The nanobody in these designs covers a patch of β-sheet on an N-acetyltransferase from Apilactobacillus, along with neighbouring loop and helix residues. Tyrosine, isoleucine and alanine side chains give this surface a nonpolar character, with lysine, arginine and glutamate adding charge.

Target sequence: MQFSYDQENIYLIDNDYAIAKANFTVKNNILSINHIIVEKQYRGKGIARQLMLEVIKYSEKNNLLICPICEYAKMFFKHNSKYDHLLNN

Starting nanobody: QVQLVESGGGMVQPGGSLRLSCAASGFYIHLFWMSWVRRAPGKGPEWVSTISDVEGTTYYADSVKGRFTISRDNAKNTLYLQMNSLKPEDTALYYCARNSEPSTALEAMTYWGQGTQVTVSS

Computed backbone of the complex, before any changes:
Amino acid sequence: MQFSYDQENIYLIDNDYAIAKANFTVKNNILSINHIIVEKQYRGKGIARQLMLEVIKYSEKNNLLICPICEYAKMFFKHNSKYDHLLNN
Amino acid sequence: QVQLVESGGGMVQPGGSLRLSCAASGFYIHLFWMSWVRRAPGKGPEWVSTISDVEGTTYYADSVKGRFTISRDNAKNTLYLQMNSLKPEDTALYYCARNSEPSTALEAMTYWGQGTQVTVSS
């Protein structure tokens, strides 16, 4: 599995097929996480967590703060306080 | 680069059928809300149909319900519109669009193809 990127999305690719994405917008050095989408058959396998970790890596590389908009992202940061330094509060 | 290329338009008699295709590249259609929009001569854009991302829930304008079917082939990265029982009022330039958000509103449709012409006349 590998990650792929465009200006609004990080995709997770398995065998040339995108199985999941994290959708975001970047404005004023803030990355807002809007949606996490995972194919039905890939749910419950830690895919959304892998995407969140990649969003964090991308944000750190680009010196961005994070605004978790979608419910999964909000819960992720609630349960992973070690990343609180990235939150836009 | 996001590209959307429509095809399958043409001339057809009232009551006929056509199948439109939209070949997508630069993204994965099954992970986005995708729409068909049409523009009749002298009119502004009119929403026709939308398919949601993973769940594939379909939505239709009242004017096309029961006659048009939106579908996709995720392996081919292609969106379809099956148009049956065509009427002269369906004459328009048909566009494939990618939505920026989970919505059927025209304002949500940010990437558009060039369109394919459908003409329904005797």

Every structure and outcome here is a computer prediction, and none has been tested in the laboratory. Residues are numbered sequentially along each chain, without an antibody numbering scheme.

At the start, the binder's CDR1 loop lies across the target's strands, CDR2 reaches the stretch from target I37 to R43, and CDR3 meets target E8 and H35. Each design is made from the running best, initially this starting nanobody, and compared with it.

What does H30V+V54F do, given that binder H30 in CDR1 hydrogen-bonds to target Y17 and the A18 backbone, and binder V54 in CDR2 rests on target I37 and E39?

Predicted affinity is far lower, and the model cannot place the binder with confidence. Valine lacks histidine's hydrogen-bonding groups and phenylalanine may crowd position 54, but either substitution could be responsible.

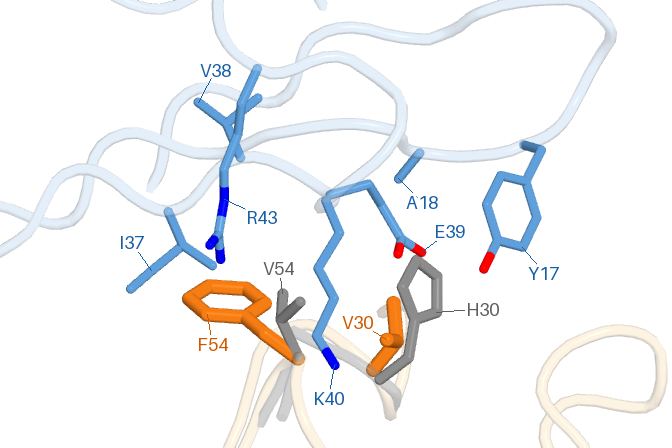
H30V+V54F is laid onto the earlier pose near target Y17, A18, I37 and E39, with old side chains gray, new ones orange and target residues blue. Throughout, dashed lines are the polar contacts of just the one model drawn; the discussion ignores those that don't recur across predictions.

How does H30Y+F32N fare, replacing the same histidine along with CDR1's F32, which leans on target K21?

By the model, this design is less likely to bind, and its pose is uncertain. Tyrosine may be too long to reproduce histidine's hydrogen bonds, while asparagine offers K21 less nonpolar surface. The effects cannot be separated.

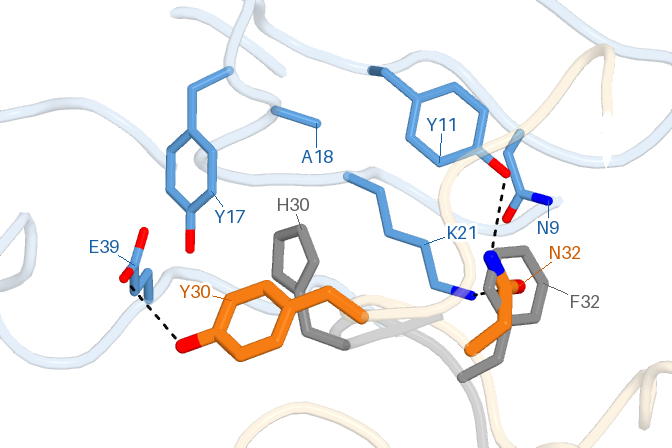
H30Y+F32N is shown with target Y11, Y17, A18, K21 and E39.

Binder E55 in CDR2 forms salt bridges with target K40 and R43. What follows from E55P?

Predicted affinity falls sharply, and no reliable pose emerges. Proline removes the negative charge and also restricts the backbone, so it may distort the loop.

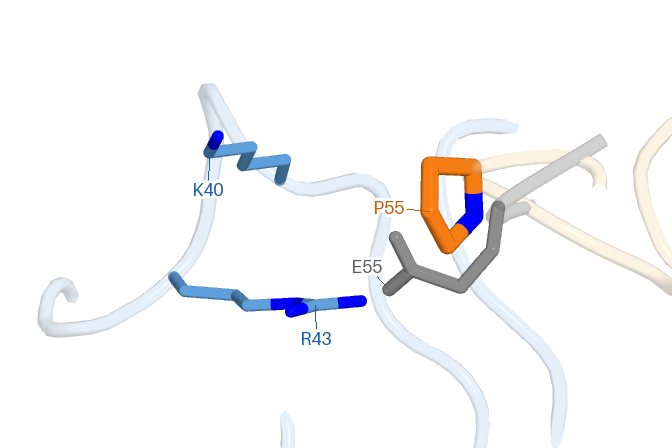
E55P appears beside target K40 and R43.

What about F32I+E55L, which puts aliphatic side chains in place of the ring on target K21 and the glutamate paired with target K40 and R43?

Predicted affinity is about the same, so the starting nanobody remains the running best. Binder I32 only grazes target N9, Y11 and K21, and L55 finds no lasting partner. Binder H30 and V54 lose touch with target E39, as does binder L31 with target Y11. In exchange, binder R98 gains a salt bridge to target D6, and binder S100 and Y111 hydrogen-bond to target E8 and Q7, respectively. These gains may offset the losses.

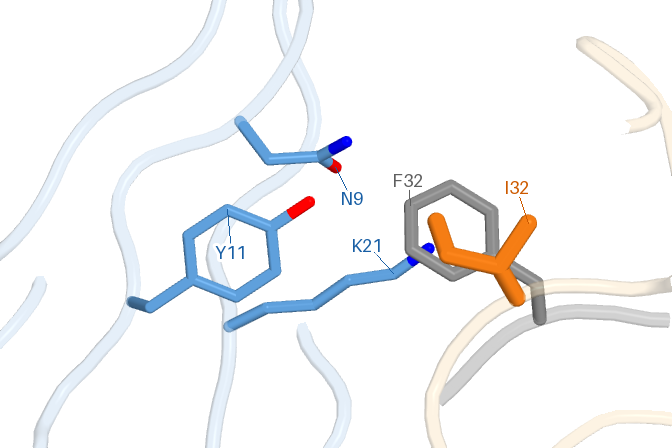
F32I is shown with target N9, Y11 and K21.

How does the model respond to E55Q, which keeps the shape of the glutamate facing target K40 and R43 but makes it neutral?

It rates the design less likely to bind and gives no dependable pose. Loss of the salt bridges is a plausible cause. The charge is not indispensable in every setting, however, since leucine is tolerated here alongside F32I, where other contacts appear.

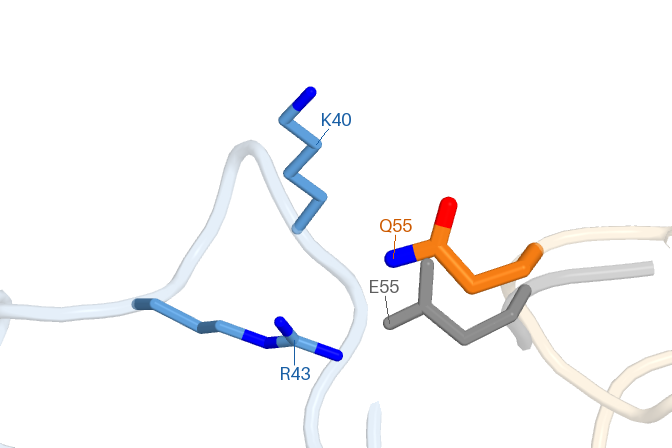
E55Q is drawn next to target K40 and R43.

Binder L31 in CDR1 nestles among target Y11, A18, A20 and K21, and its backbone hydrogen-bonds to K21. What is the effect of L31R?

The design is far less likely to bind, by the model. With no trustworthy pose, the reason is an inference: arginine brings a long, positive side chain to a largely nonpolar spot beside a lysine.

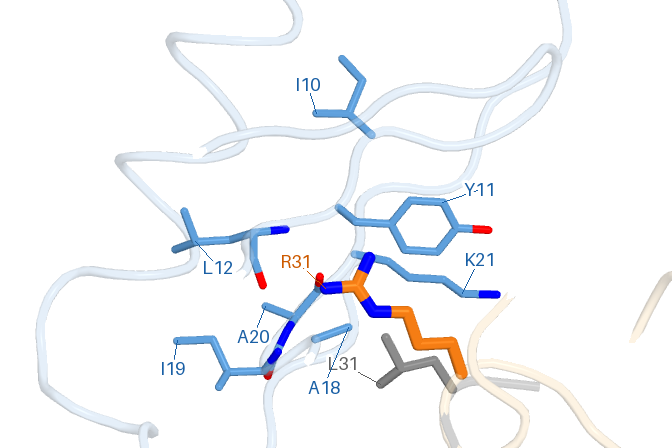
L31R is overlaid on the earlier pose among target Y11, A18, A20 and K21.

The ring of binder Y28, also in CDR1, lies against target Y11, I13 and A18. What happens with Y28M?

Predicted affinity is much lower, and the binder's placement becomes unclear. Methionine is hydrophobic, but its slim, flexible chain probably cannot cover this surface as a flat ring does.

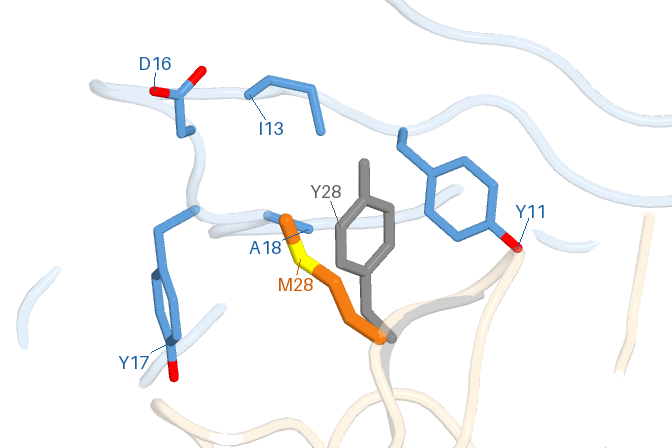
Y28M is laid onto the earlier pose by target Y11, I13 and A18.

In CDR3, binder R98 forms a salt bridge with target E8. Where does R98L leave the design?

Predicted affinity is lower, with no settled pose. Leucine cannot pair with glutamate, which may matter in this starting arrangement, though arginine could also help to shape the binder's own loop.

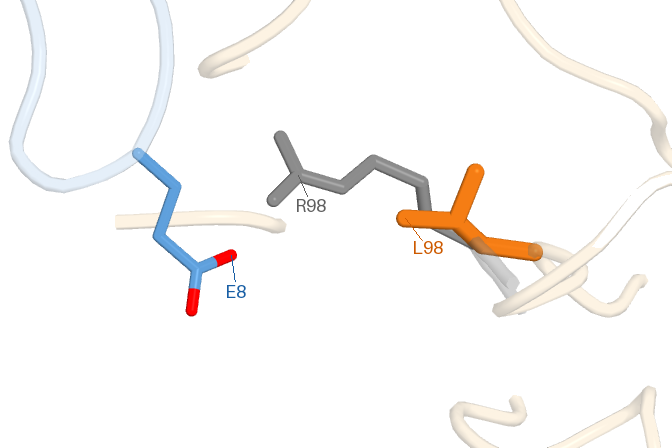
R98L is shown with target E8.

What if that substitution is joined by a change to the leucine on target Y11, A18, A20 and K21, giving L31W+R98L?

The model finds binding far less likely and cannot fix a pose. Because the drop exceeds that of R98L alone, tryptophan probably adds a penalty, perhaps by being too bulky for position 31.

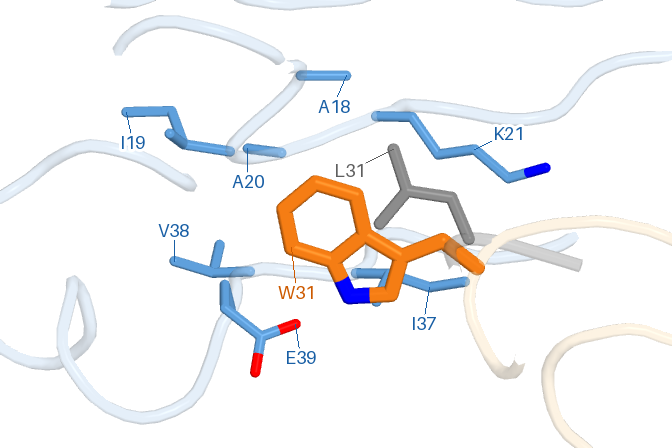
L31W appears with target A18, I19, A20, K21 and I37.

Besides making its hydrogen bonds, binder H30 sits against target Y17, A18 and E39. How does H30R compare?

Its predicted affinity is far lower, and its contacts cannot be read reliably. Although arginine might be expected to pair with E39, histidine's compact ring probably suits the geometry at Y17 and the A18 backbone better.

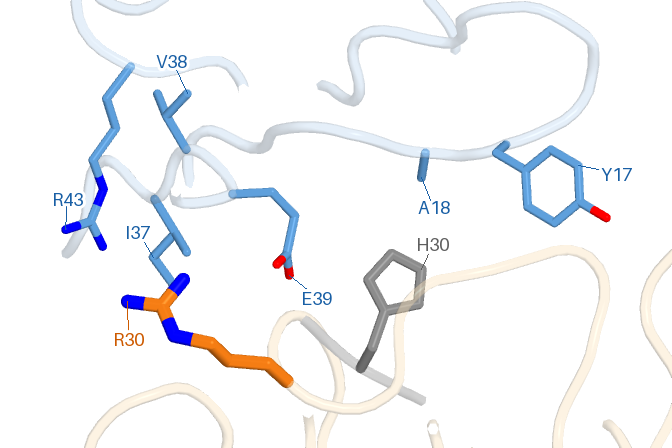
H30R is drawn near target Y17, A18 and E39.

What does L31Y alone do where leucine meets target Y11, A18, A20 and K21?

Binding becomes much less likely, by the model, and no clear pose is found. As with tryptophan, a broad, rigid ring may not fit this close to the target's strand.

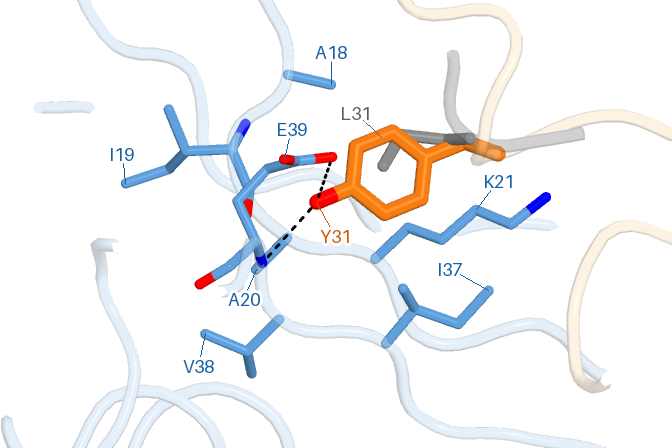
L31Y is shown beside target A18, I19, A20, K21 and I37.

Binder Y28 and L31 both touch target Y11 and A18. What comes of changing them together in Y28M+L31E?

Predicted affinity drops steeply, leaving the pose in doubt. Burying glutamate against nonpolar residues is probably costly, but Y28M alone already causes a large drop, so the share due to L31E is unknown.

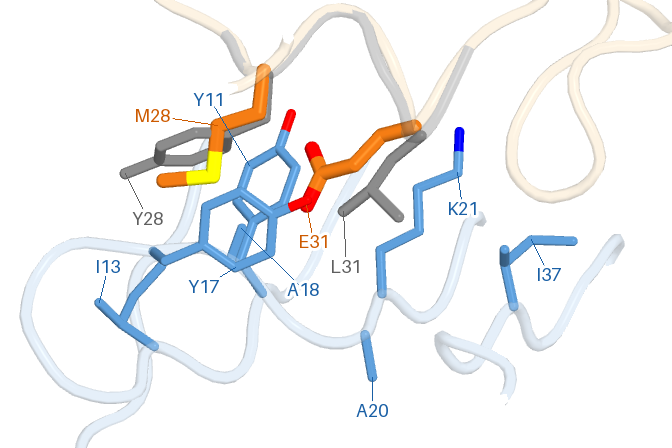
Y28M+L31E is superimposed on the earlier pose with target Y11, I13, A18, A20 and K21.

How does Y28W fare, exchanging the tyrosine on target Y11, I13 and A18 for another aromatic residue?

Predicted affinity is higher, and this design becomes the running best. Binder W28 covers the same target residues, while H30 no longer presses against target A18. The larger indole ring probably covers the nonpolar patch more fully, which agrees with methionine's poor showing.

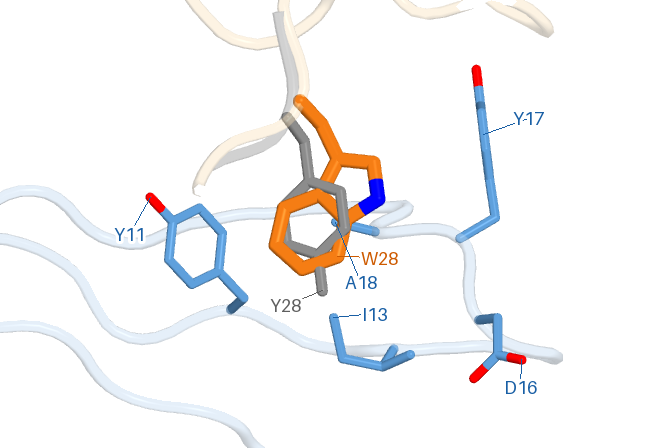
Y28W appears with target Y11, I13, D16, Y17 and A18.

With W28 carried forward, what does L31N do to the leucine's seat among target Y11, A18, A20 and K21?

By the model, the design is far less likely to bind, and it has no convincing pose. Asparagine is close to leucine in size but polar, which suggests that this position needs hydrophobicity as well as fit.

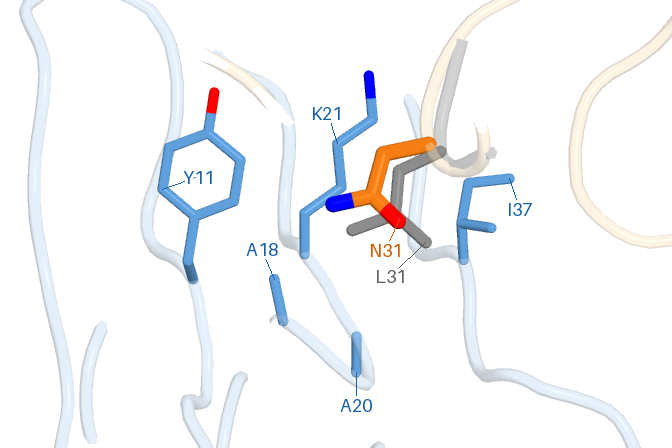
L31N is laid onto the earlier pose among target Y11, A18, A20 and K21.

L31M+E55D replaces that same leucine and shortens the acidic side chain that rests on target K40 and pairs with K40 and R43. What is the result?

The design is more likely to bind, by the model, and both substitutions join W28 in the running best. Binder M31 keeps leucine's contacts and extends to target I19 and I37, while D55 retains only the salt bridge to target R43. Binder W28 gains a hydrogen bond to the backbone of target D16. Meanwhile, binder F32 parts from target K21, V54 from target K40, and R98 from target E8. Methionine's unbranched, nonpolar chain may reach farther without a ring's bulk, but neither substitution is tested alone, so the credit belongs to the pair.

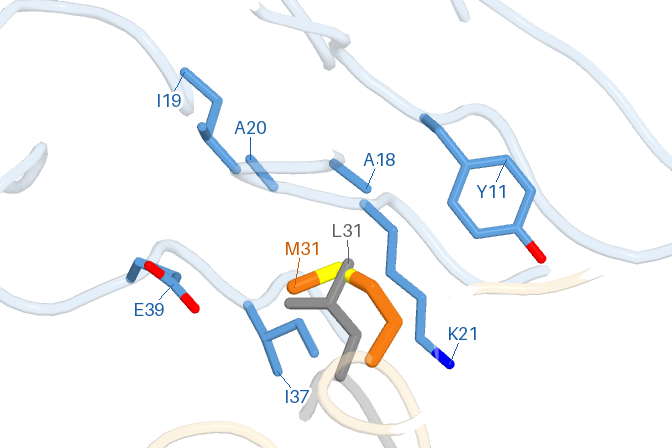
L31M is shown among target Y11, A18, I19, A20, K21 and I37.

Binder P102 in CDR3 rests against target H35. What does P102R change?

Predicted affinity rises, and R102 is carried into the running best. Arginine also lies against H35 and picks up no new partner, so the contacts do not explain the gain.

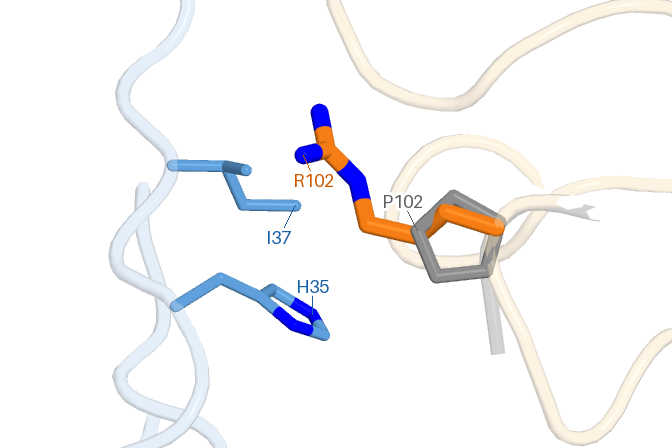
P102R is drawn with target H35 and I37.

Binder M31 now touches target Y11, A18 through K21, and I37, while D55 leans on target K40 and pairs with R43. How does M31Y+D55W do?

Predicted affinity is far lower, with no credible pose, and the running best stands. Tyrosine at 31 has already fared badly alone and may be enough to explain this. Trading the aspartate for a bulky, neutral ring could add to the cost.

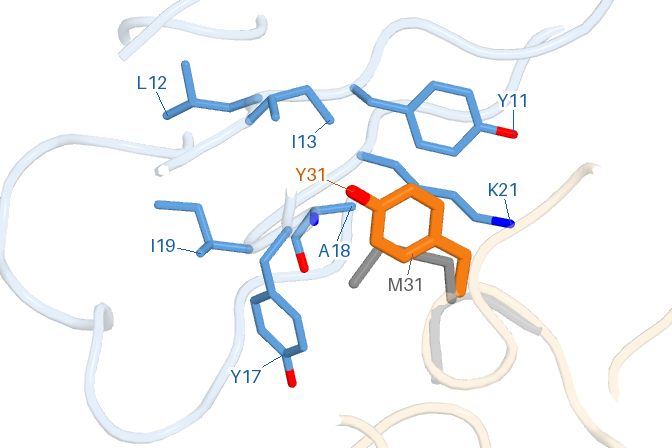
M31Y is overlaid on the earlier pose near target Y11, I13, A18, I19 and K21.

Binder W28 covers target Y11, I13 and A18 and hydrogen-bonds to the D16 backbone. What does W28Y, a return to the starting residue, do in this setting?

The model makes it less likely to bind, so W28 stays. Tyrosine touches the same patch but lacks the bond to D16, and binder V54 loses contact with target V38. Tryptophan is favored even before that bond appears, so its larger surface probably contributes too.

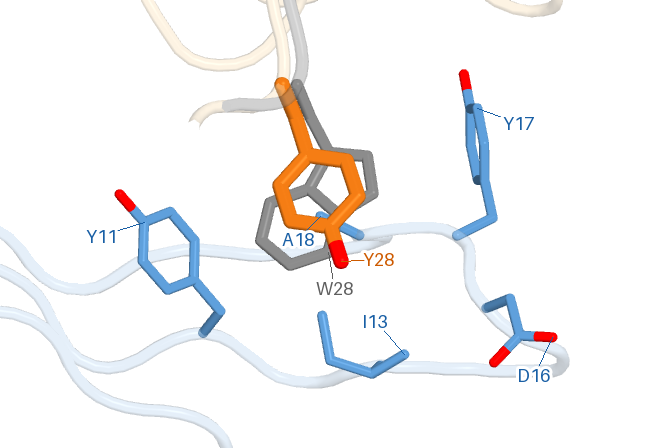
W28Y is shown with target Y11, I13, D16, Y17 and A18.

The best design overall carries Y28W+L31M+E55D+P102R. Its predicted affinity is far higher than the starting nanobody's, and the model is confident of its interface.

Final sequence: QVQLVESGGGMVQPGGSLRLSCAASGFWIHMFWMSWVRRAPGKGPEWVSTISDVDGTTYYADSVKGRFTISRDNAKNTLYLQMNSLKPEDTALYYCARNSERSTALEAMTYWGQGTQVTVSS

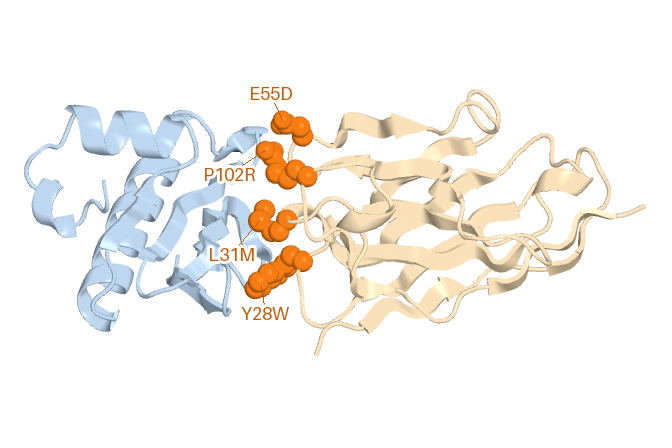
The whole final complex is shown with the target pale blue, the binder pale orange and the side chains that differ from the start as orange spheres.

For this target, the predictions favor a binder anchored on the strands by CDR1. Position 28 does best with a large aromatic ring over target Y11, I13 and A18: tryptophan leads tyrosine, and methionine trails far behind. Position 30 favors histidine, which hydrogen-bonds to target Y17 and the A18 backbone. Position 31 suits a medium-sized, nonpolar side chain, either leucine or the methionine that arrives together with D55.

Around this core, the favored design sets binder D53 against target I37 and binder V54 against target I37, V38 and E39, while framework residue N74 hydrogen-bonds to target Y17. An acidic residue at binder position 55 complements target K40 and R43, although leucine is tolerated in combination with F32I. Arginine is preferred to proline at binder position 102, beside target H35. Binder R98 is preferred to leucine in the starting design, even though its salt bridge is absent from the final interface.

The predictions argue against charged, polar or aromatic side chains at binder position 31, against giving up the ring at 28 or the histidine at 30, and against proline or glutamine at 55. Within CDR1, they favor keeping each side chain's chemical character while modestly extending its reach.